Substitutions in a minibinder against an Actinomycetes TfoX/Sxy family protein

The target was a TfoX/Sxy family protein from Actinomycetes, possibly a single domain of it.

Target sequence: MGDDTADRIRAMLPVPWREKAMFGGLSFMVDDKMLLNVRRGGDLLVRVDPERSEKLVAEHGVAVAEMGAGRSMGPSWLTVPAEQFAGDEQLRVWLDEALAFNRQAVAHPRRRR

Starting binder sequence: MKTKEERRAETKEIVDIFSNQIKEDIPDIEELAIFLREFAAKFKGEPDAELEREAFEEFIRNN

Here is the predicted structure of the unmutated complex.
Amino acid sequence: MGDDTADRIRAMLPVPWREKAMFGGLSFMVDDKMLLNVRRGGDLLVRVDPERSEKLVAEHGVAVAEMGAGRSMGPSWLTVPAEQFAGDEQLRVWLDEALAFNRQAVAHPRRRR
Amino acid sequence: MKTKEERRAETKEIVDIFSNQIKEDIPDIEELAIFLREFAAKFKGEPDAELEREAFEEFIRNN
Repeated sequence: MGDDTADRIRAMLPVPWREKAMFGGLSFMVDDKMLLNVRRGGDLLVRVDPERSEKLVAEHGVAVAEMGAGRSMGPSWLTVPAEQFAGDEQLRVWLDEALAFNRQAVAHPRRRR
Repeated sequence: MKTKEERRAETKEIVDIFSNQIKEDIPDIEELAIFLREFAAKFKGEPDAELEREAFEEFIRNN
């Protein structure tokens, strides 16, 4: 499940990235910032513009990501079920949202002062 | 192929990146610590999960 989704993402990303298996899935890093995590269960954990979060939740029927006990990860982090990116056009929507925010987000590199 | 120390360093780097990204949405340090500990606990028993947990605790300790 995750392997197929990861392959689709690798084929569609228009920028350099790196990958690391962690957080119960496969994290994709772009510009030293986490773009998304392909969860083992098949869902995506996607970082989006917090000001677009309510609209994306309402429009696509997705949810702000939660931890156990219902604790929210904050408005930037959405859980996108596999059915919401079954087609490549749908997956591209989520990649575009994530990439758009990734371009404007601040990196926190360990070596910068 | 990679040593445990190499995996630890890689894990710490990404945990630090992720934790700072979460901090943008959860700036209160007490709530952030609770979140990061609960997040790490979801993966208990998975490969390198203890390296992740240790890195999160180190982040909390230093912030």

All structures and binding outcomes were computed, and none was measured.

Mutant 1 had glutamine in place of Lys42, in the binder's second helix. By the model's reckoning, it bound more strongly than the parent sequence, meaning the best design so far. Lys42 had sat near the like charge of target Arg39. Glutamine kept the packing against target Met67 and added a hydrogen bond to the Gly68 backbone, although binder Phe35 lost contact with target Arg71. Exchanging a repulsion for a hydrogen bond probably explained the gain. The substitution was carried forward.

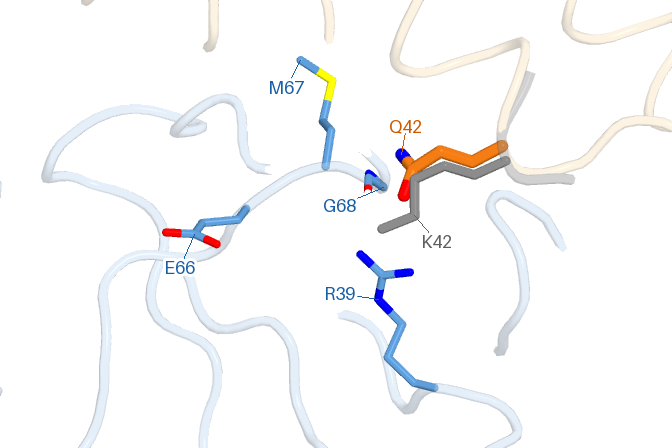
Glutamine in place of Lys42, with the old side chain gray, the new one orange and target Arg39, Glu66, Met67 and Gly68 blue. Throughout, dashed lines are the polar contacts of just the one model drawn; the discussion ignores those that don't recur across predictions.

Mutant 2 had aspartate in place of Asn20, in the first helix, and was classed as about neutral for predicted affinity. Asn20 had only grazed target His108, whereas aspartate formed a salt bridge with target Arg110. A bridge to such a flexible loop side chain may have been worth little. The parent sequence was unchanged.

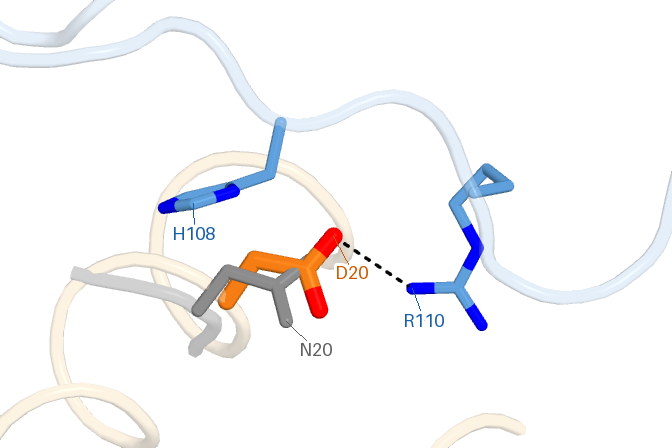
Aspartate in place of Asn20, with target His108 and Arg110.

Mutant 3 had valine in place of Ala9, lysine in place of Glu13 and phenylalanine in place of Glu38. Modelled binding fell sharply. Position 9 made no lasting contact either way. Lys13 gave up the salt bridge to target Arg18, and Phe38 packed against target Met67, Ala69 and Arg71 but could not keep the bridge to Arg71. Binder Glu24 also lost its bridge to target Arg47, and binder Gln42 its hydrogen bond. The lost charge pairs were a plausible cause, though no substitution was isolated.

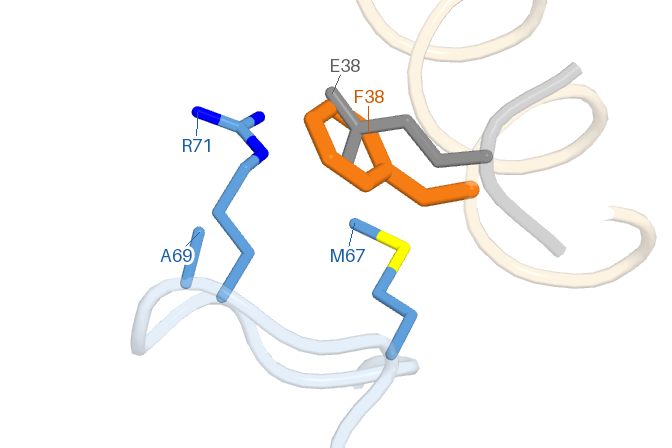
Phenylalanine in place of Glu38, with target Met67, Ala69 and Arg71.

Mutant 4 had isoleucine in place of Val15, tyrosine in place of Phe18 and leucine in place of Glu38. The model rated it a far weaker binder than the parent sequence. Ile15 added contact with target Met22. Tyr18 hydrogen-bonded to target Ser27 but lost the packing against Met73 and Trp77, suggesting that a hydroxyl suited this hydrophobic site poorly. Leu38 gave up the bridge to target Arg71, and binder Gln42 again lost its hydrogen bond, so the cause could not be assigned to one position.

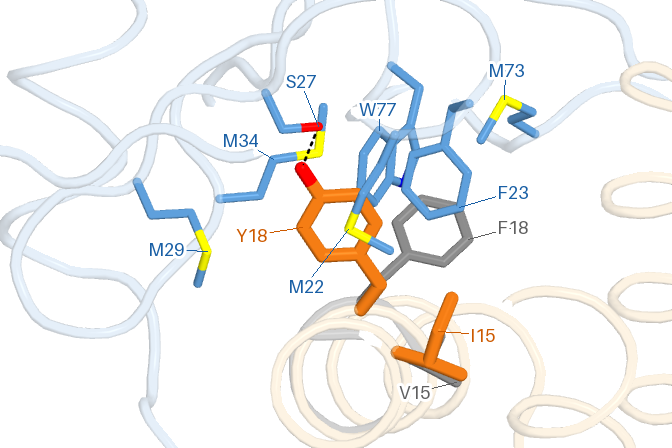
Tyrosine in place of Phe18 and isoleucine in place of Val15, with target Met22, Phe23, Ser27, Met29, Met34, Met73 and Trp77.

Mutant 5 had tryptophan in place of Ile34, glutamine in place of Glu46 and histidine in place of Glu52. Its predicted effect was strongly affinity-reducing, and the model could not place it reliably on the target. In the parent sequence, Ile34 had brushed target Arg71 and the loop residue Glu46 had paired with target Arg40. Glu52, in the third helix, had packed against target Met22 and Phe23 and hydrogen-bonded to the Phe23 backbone. Removing either acid, or adding bulk at position 34, could have been responsible.

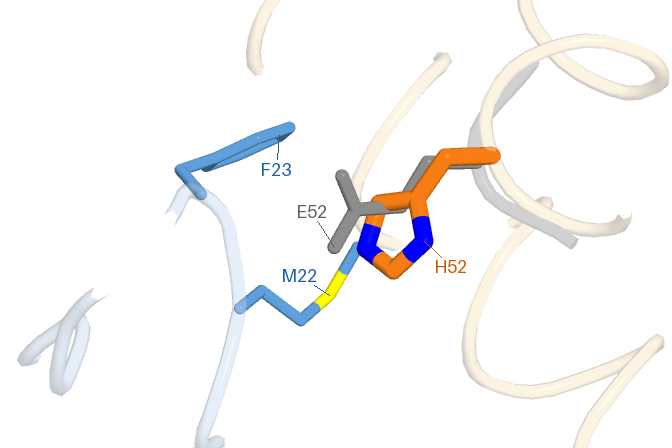
Histidine in place of Glu52, with target Met22 and Phe23.

Mutant 6 had aspartate in place of Asn20, serine in place of Phe35 and alanine in place of Glu38. Per the model, binding moved upward. Ser35 kept contact with target Met67 but not Met73, while Ala38 gave up the Arg71 bridge and lightly touched target Met67, Gly68 and Ala69. Binder Ile22 gained packing against target Met67 and Met73, although binder Gln42 lost its earlier contacts. Asp20 only grazed target Arg110 and had been neutral alone, so the two smaller side chains may have let this target loop settle against the binder. All three substitutions entered the parent sequence.

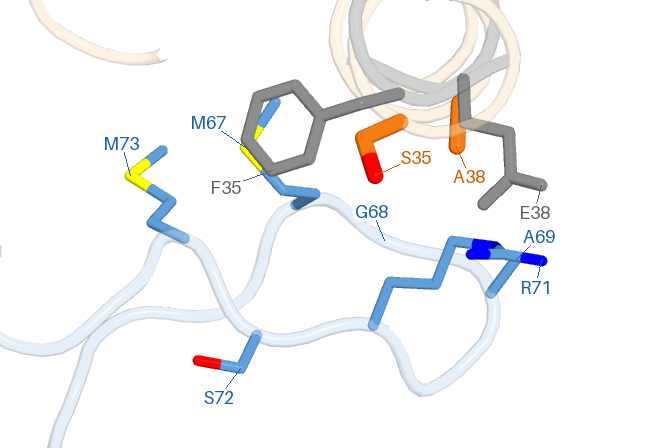
Serine in place of Phe35 and alanine in place of Glu38, with target Met67, Gly68, Ala69, Arg71, Ser72 and Met73.

Mutant 7 had glycine in place of Asp20, alanine in place of Leu32 and lysine in place of Gln42. It was predicted to bind much more weakly. Gln42, which by then hydrogen-bonded to the target Met67 backbone, gave way to a lysine that reached the Glu66 backbone but restored the repulsion with Arg39. Gly20 made a backbone hydrogen bond to target His108, and position 32 had no stable target contact. Besides the repulsion, a glycine within a helix and a shortened leucine may have loosened the binder's fold.

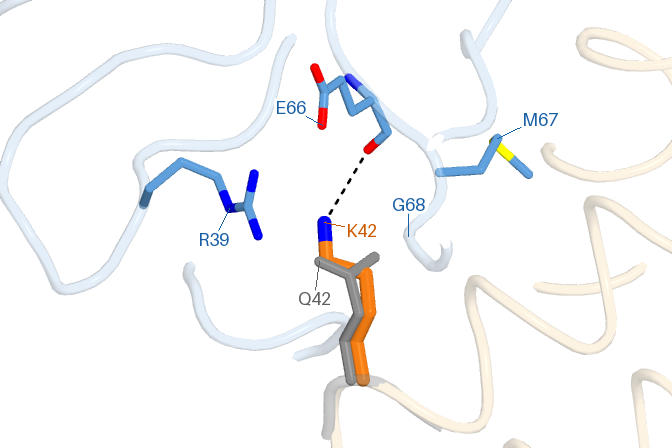
Lysine in place of Gln42, with target Arg39, Glu66, Met67 and Gly68.

Mutant 8 had phenylalanine in place of Glu13 and was classed by the model as strongly affinity-reducing. Glu13 had formed a salt bridge with target Arg18 despite lying near the acidic Asp32. Phenylalanine merely rested against Asp32. The bridge therefore appeared to outweigh the nearby repulsion, consistent with the result for lysine in mutant 3.

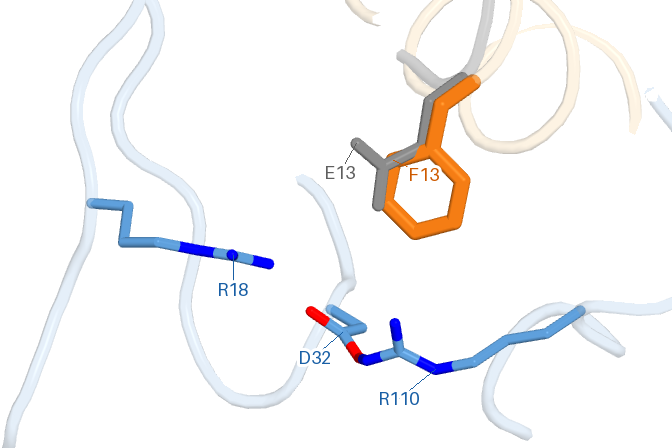
Phenylalanine in place of Glu13, with target Arg18, Asp32 and Arg110.

Mutant 9 had valine in place of Ile22, in the first helix. Computed binding moved downward. Isoleucine had packed against target Met67, Met73 and Trp77, whereas valine, one carbon shorter, reached only Trp77. Binder Ala38 gained contact with target Met67, but this apparently did not make up for the poorer hydrophobic fit.

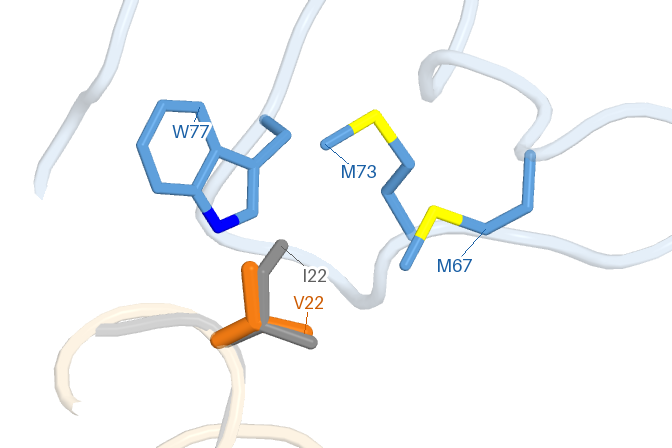
Valine in place of Ile22, with target Met67, Met73 and Trp77.

Mutant 10 had serine in place of Asp16, leucine in place of Phe18 and isoleucine in place of Glu24. By the model's reckoning, it was a far weaker binder. Position 16 stayed clear of the target. Leu18 kept contact with target Phe23 and Trp77 but lost Met34, and Ile24 could not pair with target Arg47. Either loss might have outweighed a new hydrogen bond from binder Ser35 to target Arg71.

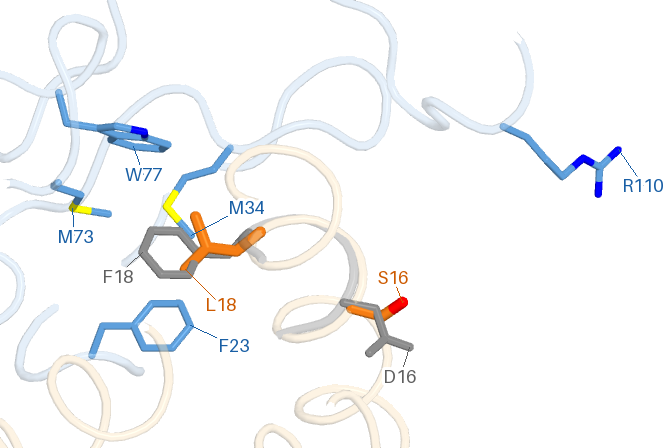
Leucine in place of Phe18 and serine in place of Asp16, with target Phe23, Met34, Met73, Trp77 and Arg110.

Mutant 11 had alanine in place of Ile34, aspartate in place of Glu50 and serine in place of Glu58. It was predicted to be affinity-enhancing. Ala34 made only slight contact with target Arg71, against which isoleucine had packed, and the two third-helix positions had no consistent target contact before or after. The contacts did not explain the gain. All three substitutions were carried forward.

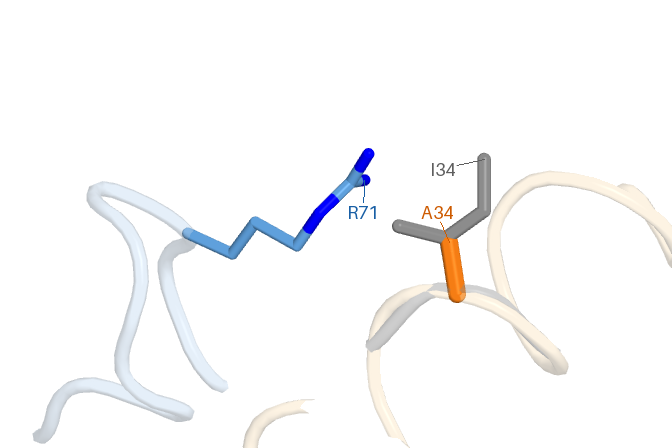
Alanine in place of Ile34, with target Arg71.

Mutant 12 had glutamate in place of Ile14, histidine in place of Ile17 and tyrosine in place of Gln42. Per the model, binding dropped steeply. Both isoleucines had packed against target Met29, and neither replacement did. Glu14 bridged to target Arg18 and Arg110, but binder Glu13 lost its own bridge to Arg18. His17 hydrogen-bonded to the target Asp32 backbone, while Tyr42 lost the bond to the target Met67 backbone. The new polar contacts seemed a poor exchange for hydrophobic packing, though the three effects were not separated.

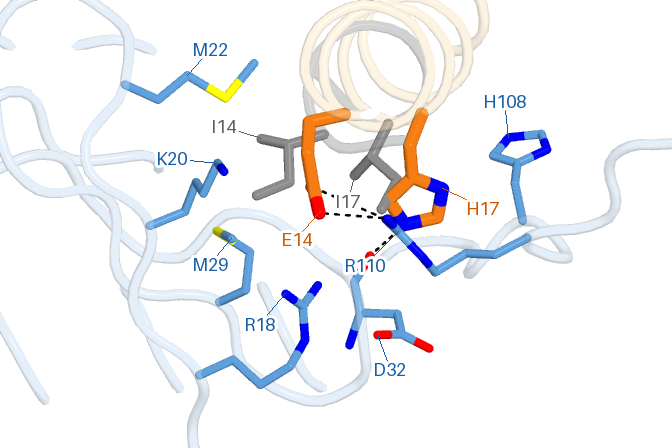
Histidine in place of Ile17 and glutamate in place of Ile14, with target Arg18, Lys20, Met22, Met29, Asp32, His108 and Arg110.

Mutant 13 had leucine in place of Phe56, in the third helix. The model rated it a weaker binder than the parent sequence. Phe56 had packed against target Phe23, whereas leucine made no sustained contact. The aromatic ring was probably needed to reach that residue.

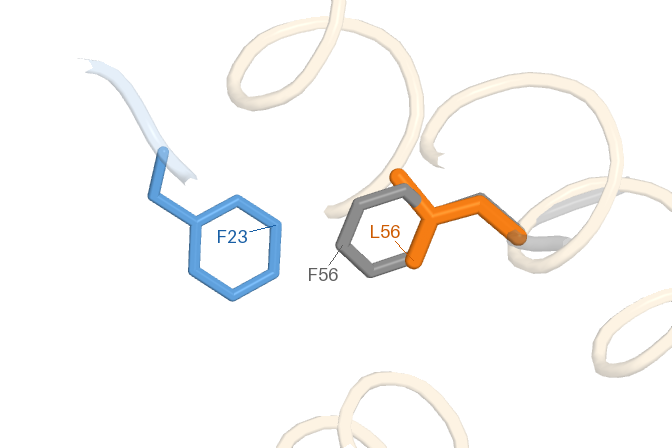
Leucine in place of Phe56, with target Phe23.

Mutant 14 had asparagine in place of Gln21, leucine in place of Asp25 and methionine in place of Phe43. It was classed as strongly reducing predicted affinity, and no dependable bound arrangement emerged. Gln21 had hydrogen-bonded to the target Met34 backbone, Asp25 to both the backbone and side chain of target Ser76, and Phe43 had packed against target Phe23 and Gly24. A shorter amide might have fallen short, and a leucine side chain could not hydrogen-bond, but the individual costs remained unknown.

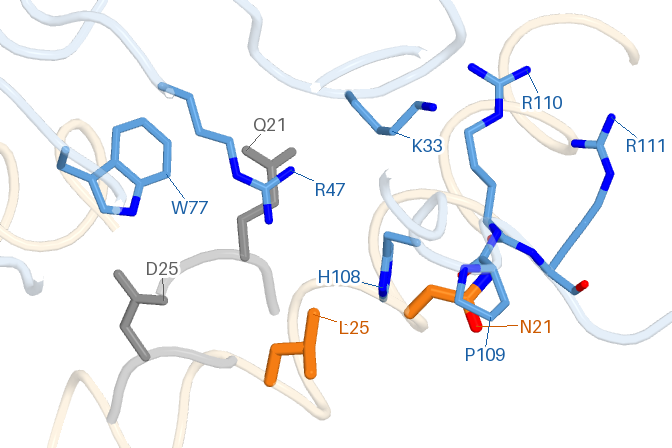
Leucine in place of Asp25 and asparagine in place of Gln21, laid onto the parent sequence's pose, with target Lys33, Arg47, Trp77, His108, Pro109, Arg110 and Arg111.

Mutant 15 had isoleucine in place of Glu13, valine in place of Ala34 and leucine in place of Phe39. Modelled binding moved far downward. Ile13 lost the bridges that glutamate by then made to both target Arg18 and Arg110. Leu39 kept packing against target Met67 but lost Phe23, Met73 and a backbone hydrogen bond to Met67. Val34 packed against target Arg71, and binder Gln42 lost its hydrogen bond. Given mutant 8, removing Glu13 probably accounted for at least part of the decline.

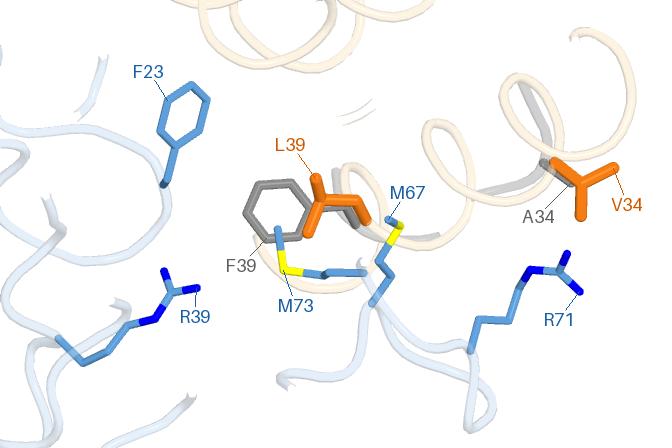
Leucine in place of Phe39 and valine in place of Ala34, with target Phe23, Arg39, Met67, Arg71 and Met73.

Mutant 16 had valine in place of Glu24, in the first helix, and was predicted to bind far more weakly. Glutamate had formed a salt bridge with target Arg47, while valine made no lasting contact. Together with the isoleucine in mutant 10, this suggested that the charge pair was important.

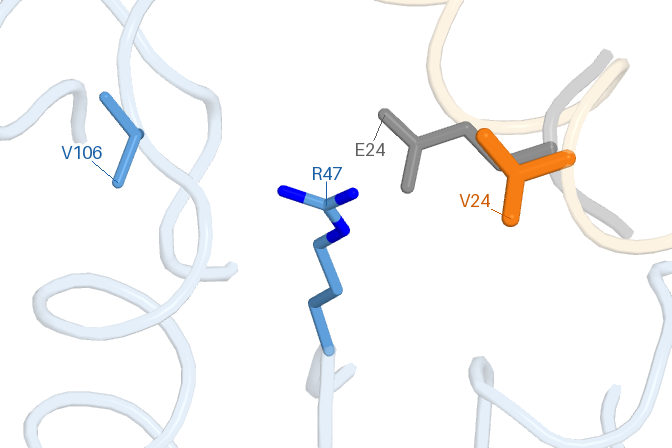
Valine in place of Glu24, with target Arg47 and Val106.

The best design overall was mutant 11, which carried Asp20, Ala34, Ser35, Ala38, Gln42, Asp50 and Ser58. It was predicted to bind far better than the starting binder, with a confidently modelled interface.

Final binder sequence: MKTKEERRAETKEIVDIFSDQIKEDIPDIEELAASLRAFAAQFKGEPDADLEREAFESFIRNN

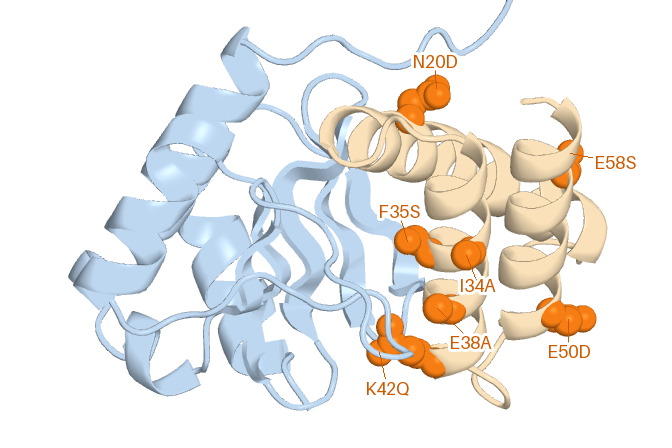
The final complex, with the target pale blue, the binder pale orange and the side chains that differ from the start as orange spheres.

The predictions favored a hydrophobic centre flanked by acidic side chains. Binder Ile14, Ile17, Phe18, Ile22, Phe39, Phe43 and Phe56 covered target Phe23, Trp77 and the nearby methionines. Single substitutions supported isoleucine at 22, phenylalanine at 56, and glutamate at 13 and 24, facing target Arg18 and Arg47. Combined substitutions gave less direct support for the other hydrophobic residues, for the hydrogen bonds of binder Gln21, Asp25 and Glu52, and for binder Glu46 opposite target Arg40.

Along the target loop from Met67 to Met73, the predictions favored neutral glutamine at binder position 42 and, less certainly, small side chains at 34, 35 and 38. They disfavored a positive charge near target Arg39, smaller or more polar side chains in the hydrophobic centre, and nonpolar replacements for Glu13 or Glu24.